# Fitting a nanobody to a stress-response barrel protein

The helical face of this bacterial stress-response A/B barrel domain-containing protein mixes acidic and basic side chains with small hydrophobic patches. A binder must cover that surface while compensating the polar groups it takes away from water.

Target sequence: MLHHIVLFTWNDKVPAGHPAIAANELRQYAATLDGLVSYHCGPNAGHTPTAADFAVSAVFEDVAAWHAYDTADEHNRIRAEIFGPYVATRSVIQFDS

Starting nanobody: EVQLVESGGGLVKPGGSLRLSCAASGFTVSDVDMAWFRQAPGKEREFVSAITAGGITTYADSVKGRFTISRDNAKNSLYLQMNSLRAEDTAVYYCAAKVPVTPFWYLWYWGQGTLVTVSS

Co-folded model of the target and the binder:
């Protein structure tokens, strides 16, 4: 199984409430996919100091399922419209389990 | 303007070979991750192969050992060498590129596709 974890920070243009909208967009998109074992995303819960504002934690059956997720037109729309205007930084890690 | 133009599709008999090309403009092929996808009639578009900017390649299980992804920086082009073709490889093949729009953000861009038909 392929684990895919992404951490984001927002720039100063992000509206209040936008992280919840972004999480909902991603969850709705993830619900349409095959080959997705688990998908979780959301804003920093605020329980401990961290540098990141938002995370995606996904598990795919294989790398082909991840490629399908990454390249889909709906994901591209979410990237362009929901995240792109507001993301300052992005870090990604992938590992096998 | 980012453009991707696939070519090299056609009719080939089972067991044959074909090389697909994807001419890129608006970015340098060695700077980005690129991929091939295919879509058979009545099916969803599926992953075939990818190459990272650093040159790491991946393949769908169904094509491993038969297909080879490569690029030519001088021609700014991506290639897919397809050997030992089977009827199930029949599809429209699409070239795709992960092009940065900021240092930390990207979009995927797609070509229009080239048809490969594997038939007796």
């Amino acid at each position: 199984m392929l684990h895919h974890i992404v951490l984001f920070t927002w720039n100063d243009k992000v509206p209040a409430g936008h992280p919840a909208i972004a999480a909902n967009e991603l969850r709705q998109y993830a619900a349409t996919l095959d080959g997705l074992v688990s998908y979780h995303c959301g804003p920093n819960a605020g329980h401990t100091p961290t540098a990141a504002d938002f995370a995606v934690s996904a598990v795919f059956e294989d790398v082909a399922a991840w490629h399908a997720y990454d390249t889909a037109d709906e994901h591209n729309r979410i990237r362009a419209e929901i995240f792109g205007p507001y993301v300052a930084t992005r870090s990604v890690i992938q590992f096998d389990s | 303007e980012v453009q991707l133009v696939e070519s090299g599709g056609g009719l080939v008999k089972p067991g044959g070979s074909l090389r697909l090309s994807c001419a890129a403009s608006g970015f340098t092929v060695s700077d980005v991750d690129m991929a091939w996808f295919r879509q058979a009639p009545g099916k969803e578009r599926e992953f075939v192969s990818a190459i990272t900017a650093g040159g790491i390649t991946t393949y769908a299980d169904s094509v491993k050992g038969r297909f080879t992804i490569s690029r030519d920086n001088a021609k700014n082009s991506l290639y897919l060498q397809m050997n030992s073709l089977r009827a199930e490889d029949t599809a429209v093949y699409y070239c795709a590129a992960k092009v940065p729009v900021t240092p930390f953000w990207y979009l995927w861009y797609w070509g229009q596709g080239t048809l490969v038909t594997v038939s007796s």

All structures and binding outcomes here are computed, not measured. Numbering runs sequentially along each chain and follows no antibody scheme. Every substitution is in the nanobody, and each mutant is compared with the reference, the best design so far.

## CDR2 and the helix at target His67

The first mutant carries Thr58→Asp in CDR2, where threonine hydrogen-bonds to target His67. The substitution is predicted to improve binding and joins the reference. Aspartate keeps the bond and also touches target Val63; its carboxylate may be a better partner for the histidine.

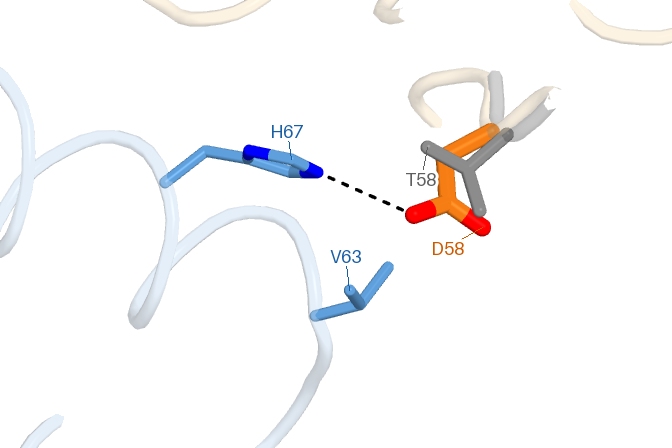
Thr58→Asp beside target Val63 and His67, with the old side chain gray, the new one orange and the target blue. Dashes in these pictures mark polar contacts in a single prediction; some don't hold up in repeat predictions, and the text doesn't count them.

## CDR3 aromatics and CDR2

Trp105→Phe and Trp108→Gln change CDR3 together. Trp105 lies against target Phe8, Arg79, Phe83, Gly84, Val87 and Arg90. Trp108 covers target Asp70 and Thr71, hydrogen-bonding to Asp70 and, through its backbone, to Asn76. The pair leaves the nanobody a much weaker predicted binder. Phe105 reaches only Arg79, Phe83 and Gly84, and Gln108 loses Asp70, but this mutant cannot separate their effects.

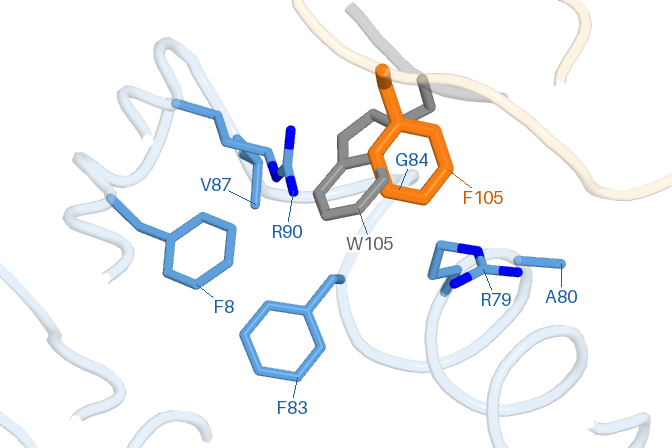
Trp105→Phe near target Phe8, Arg79, Phe83 and Gly84.

Asp58→Ile with Trp108→Tyr replaces hydrogen-bond partners of target His67 and Asp70. In silico, this should sharply lower affinity. No reliable binding pose emerges, so contacts cannot explain the loss.

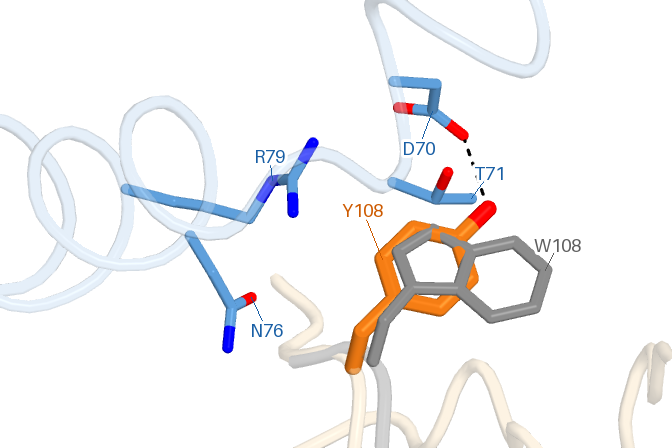
Trp108→Tyr near target Asp70, Thr71 and Asn76.

Trp105→Arg puts a positive charge where the indole touches target Phe83, Arg79 and Arg90. For modelled binding, it is very harmful. The nanobody cannot be placed with confidence, though repulsion from those arginines is a plausible cause.

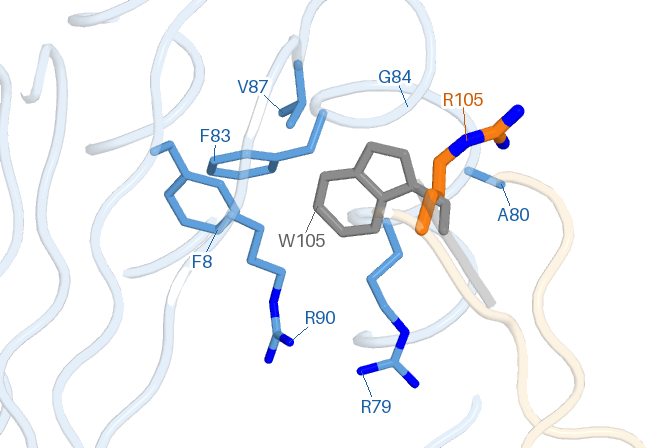
Trp105→Arg near target Arg79, Phe83 and Arg90.

Tyr106→Asp comes with Trp108→Thr. Tyr106 hydrogen-bonds to target Asp70 and Arg79, sharing Asp70 with Trp108. With both substitutions, the predicted complex seems about as tightly bound, and the reference stays. Asp106 forms a salt bridge with Arg79 but sits near the like-charged Asp70. Thr108 retains target Thr71 and Asn76, while binder Lys98 pairs with Asp70. The new salt bridges may offset the lost rings.

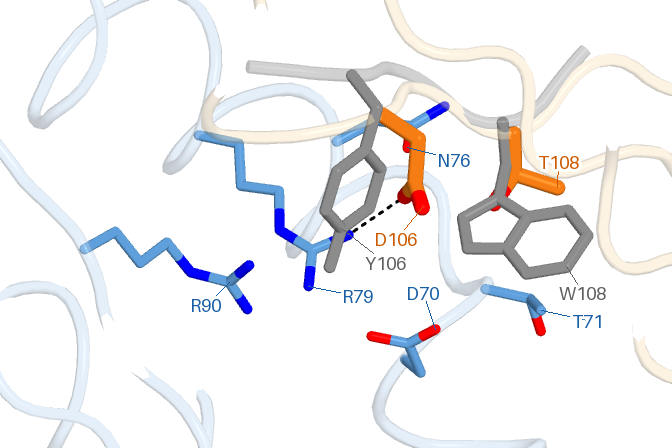
Tyr106→Asp and Trp108→Thr near target Asp70, Thr71 and Arg79.

Asp58→Ser and Trp105→Gly shorten the partner of target His67 and remove the indole beside target Arg79 and Phe83. If the binder acquires both, the complex is expected to be about as stable as before, so neither is kept. Ser58 holds the His67 bond and Gly105 makes no lasting contact. Binder Phe104 and Tyr106 settle against target Arg90 and Asp70, respectively, perhaps compensating.

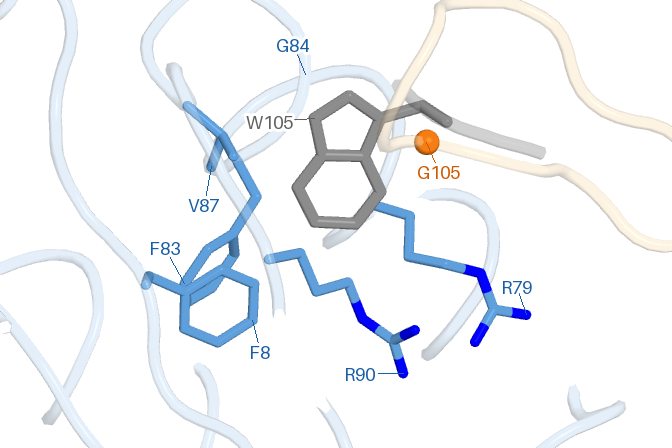
Trp105→Gly near target Arg79, Phe83 and Arg90.

Ala50→Leu and Asp58→Asn both lie in CDR2, where Ala50 grazes target His67 and Asp58 bonds to it. Together they weaken predicted binding. Leu50 rests on His67, but Asn58 loses steady contact and binder Phe47 leaves target Ala64, suggesting a shifted fit.

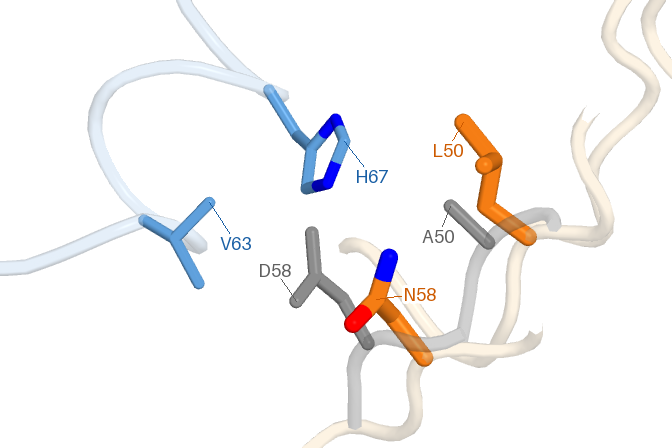
Ala50→Leu and Asp58→Asn beside target Val63 and His67.

Asp58→Asn alone removes the charge beside target Val63 and His67. It leaves the nanobody a weaker binder in the model, so leucine is not needed to explain the previous loss. Asn58 still bonds to His67, but the Val63 contact goes, as does the bond from binder Tyr106 to target Arg79. A hydrogen bond to His67 is apparently only part of what aspartate offers.

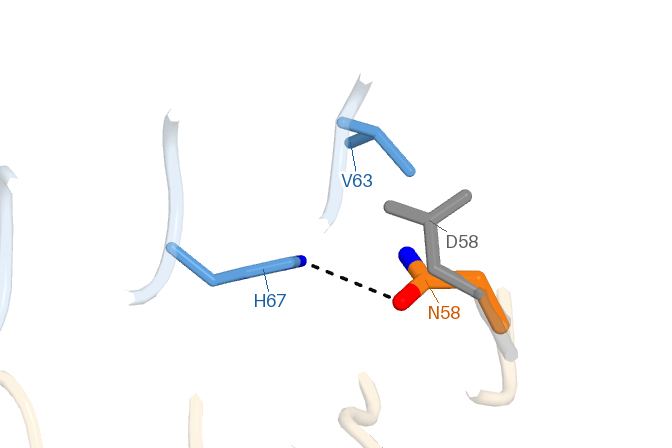
Asp58→Asn beside target Val63 and His67.

Tyr106→His shrinks the ring that links target Asp70 and Arg79. In silico, it should lower affinity. Histidine only brushes Arg79 and makes neither hydrogen bond, probably for lack of reach. Binder Lys98 gains a salt bridge to Asp70 but also approaches the positive Arg79.

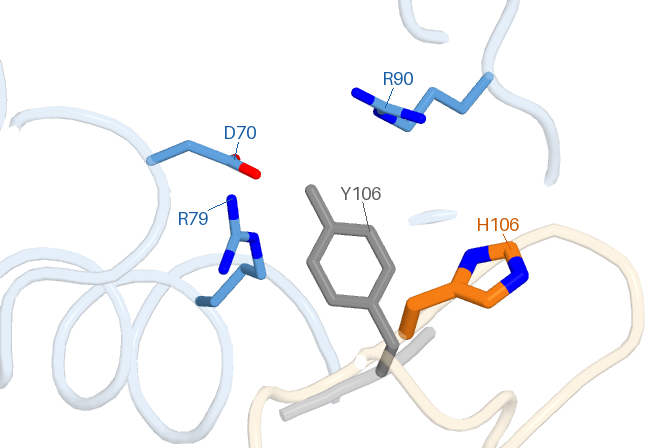
Tyr106→His near target Asp70, Arg79 and Arg90.

Trp105→Asp places an acid where the indole meets target Arg79, Arg90 and their hydrophobic neighbours. For predicted binding, it is severely harmful. Salt bridges form to both arginines, yet the hydrophobic contacts vanish and binder Asp58 loses its bond to target His67. Because glycine is tolerated here alongside Ser58, the cost of desolvating a charge may matter more than the missing ring.

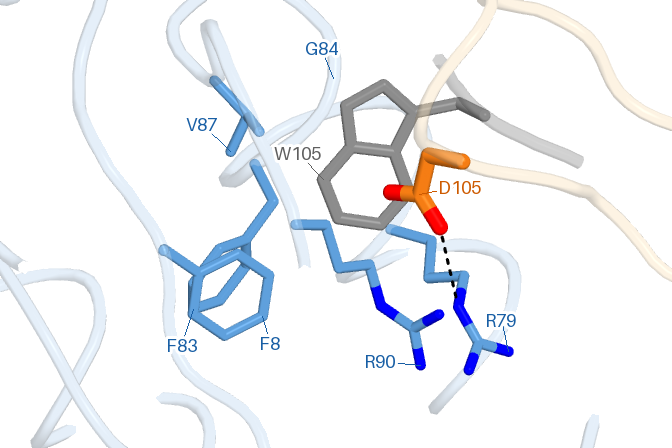
Trp105→Asp near target Arg79, Phe83 and Arg90.

Trp105→Tyr offers the same patch a smaller, uncharged ring. With it, the modelled complex seems more tightly bound, and Tyr105 joins Asp58 in the reference. Tyrosine touches just target Arg79 and Gly84, while binder Tyr106 now leans on target Asp70. The smaller ring may let the loop seat better.

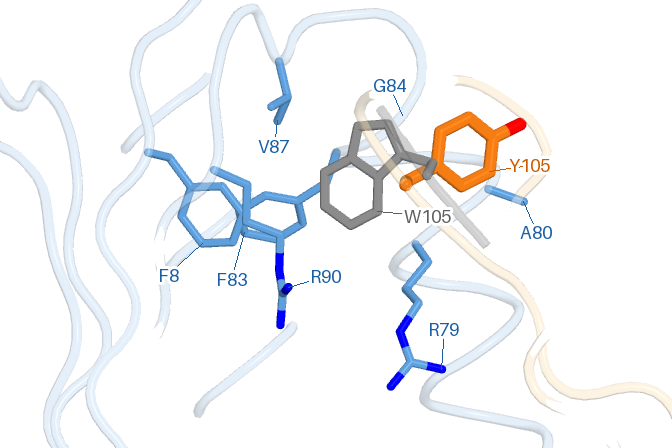
Trp105→Tyr near target Arg79, Phe83 and Gly84.

Tyr106→Glu replaces the ring that now both touches and hydrogen-bonds to target Asp70 and Arg79. If the binder acquires it, the complex is expected to be less stable. Glutamate pairs with target Arg90 instead, and binder Lys98 again pairs with Asp70 while nearing Arg79. These salt bridges seem a poor exchange for the tyrosine's contacts.

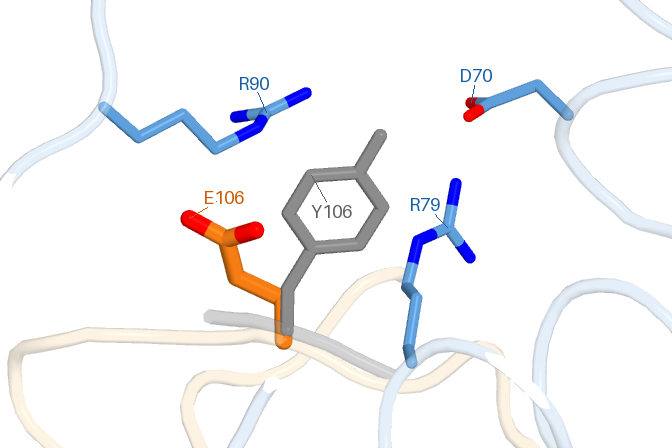
Tyr106→Glu near target Asp70, Arg79 and Arg90.

## The strand at target Ala88

Asp58→His accompanies Phe104→Gly. Asp58 contacts target Val63 and His67, while Phe104 in CDR3 rests on target Ala88 and Thr89. The pair greatly weakens predicted binding. His58 has no persistent contact, and Gly104 only skims target Arg90. Two separate patches seem to loosen, although neither substitution can be blamed alone.

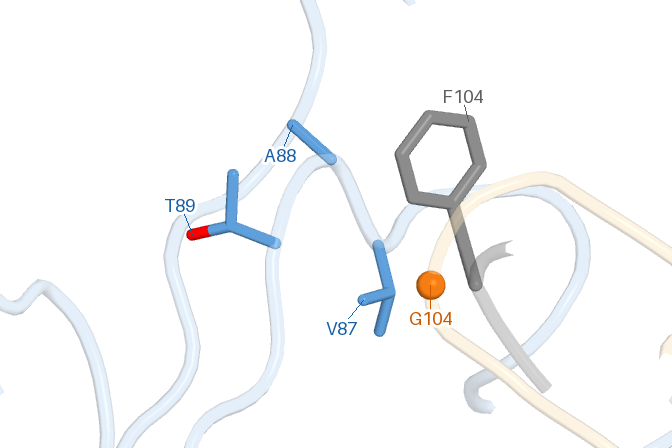
Phe104→Gly beside target Val87, Ala88 and Thr89.

Thr52→Asn alters a CDR2 residue without a stable target contact, while Phe104→His changes the ring on target Ala88 and Thr89. They leave the nanobody a stronger predicted binder, and both enter the reference. His104 stays against Ala88 and hydrogen-bonds to its backbone, whereas Asn52 remains unengaged. The new bond is a plausible reason, but neither substitution is tested alone.

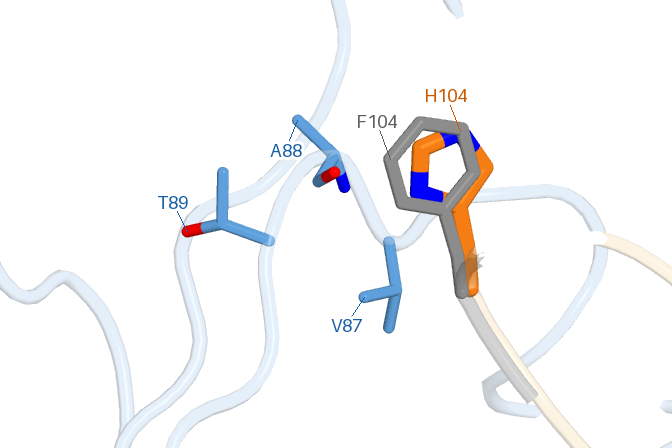
Phe104→His beside target Val87, Ala88 and Thr89.

## Around target Arg79 and Asp70

Tyr105→Phe removes the hydroxyl from the ring touching target Arg79 and Gly84. In silico, it should leave affinity about the same, and the reference keeps tyrosine. Phenylalanine retains both contacts and adds target Ala80, suggesting that the hydroxyl contributes little.

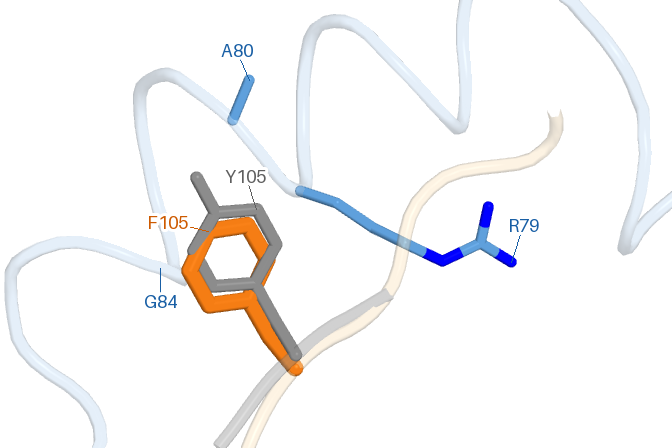
Tyr105→Phe near target Arg79, Ala80 and Gly84.

Trp108→His replaces the indole that covers target Asp70 and Thr71 and bonds to Asp70. For computed binding, it is very harmful. Histidine preserves these contacts and even adds hydrogen bonds to target Arg79 and the Asp70 backbone, so the contacts do not explain the loss.

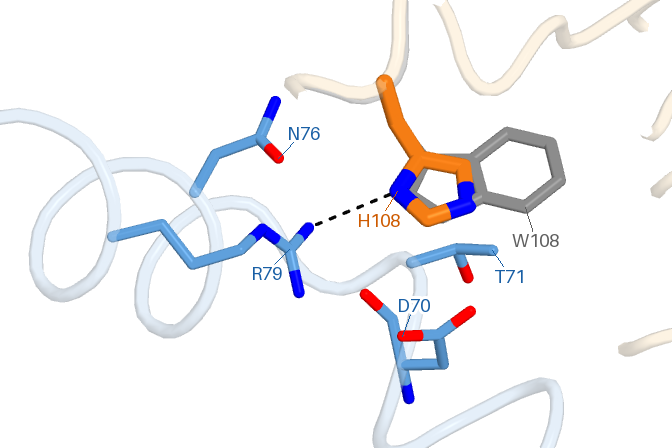
Trp108→His near target Asp70, Thr71, Asn76 and Arg79.

## The whole interface

The best design carries Thr52→Asn, Thr58→Asp, Phe104→His and Trp105→Tyr. Its interface is confidently modelled, and it is predicted to bind far better than the starting nanobody.

Best design: EVQLVESGGGLVKPGGSLRLSCAASGFTVSDVDMAWFRQAPGKEREFVSAINAGGITDYADSVKGRFTISRDNAKNSLYLQMNSLRAEDTAVYYCAAKVPVTPHYYLWYWGQGTLVTVSS

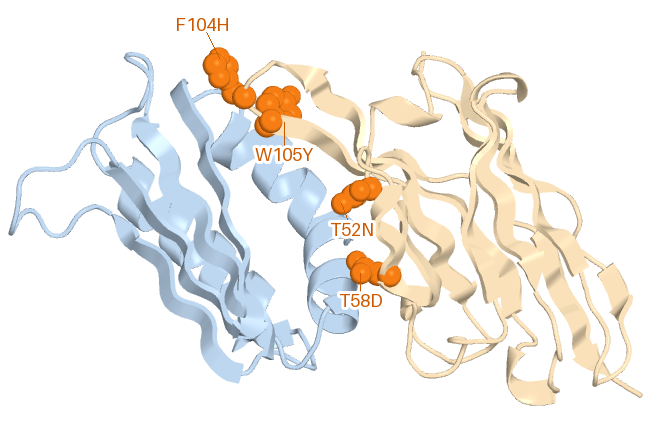
The whole complex, with the target pale blue, the nanobody pale orange and the substituted side chains as orange spheres.

In this model the framework supplies a base: binder Phe37, Phe47 and Trp110 cover the target helix from Ala64 to Thr71, and binder Arg45 pairs with target Asp73. None of these is varied.

On that base, the predictions favor aspartate at binder position 58, facing target His67, and an uncharged single ring, tyrosine or phenylalanine, at 105 against target Arg79 and Gly84. They favor histidine at 104 beside the target Ala88 backbone, at least together with Asn52. Around target Asp70 they favor keeping Tyr106 and Trp108, although Asp106 with Thr108 is a comparable pair.

They disfavor charge of either sign at 105, asparagine at 58, histidine or glutamate at 106, and histidine at 108. On this surface, an added salt bridge or hydrogen bond does not by itself mean tighter predicted binding.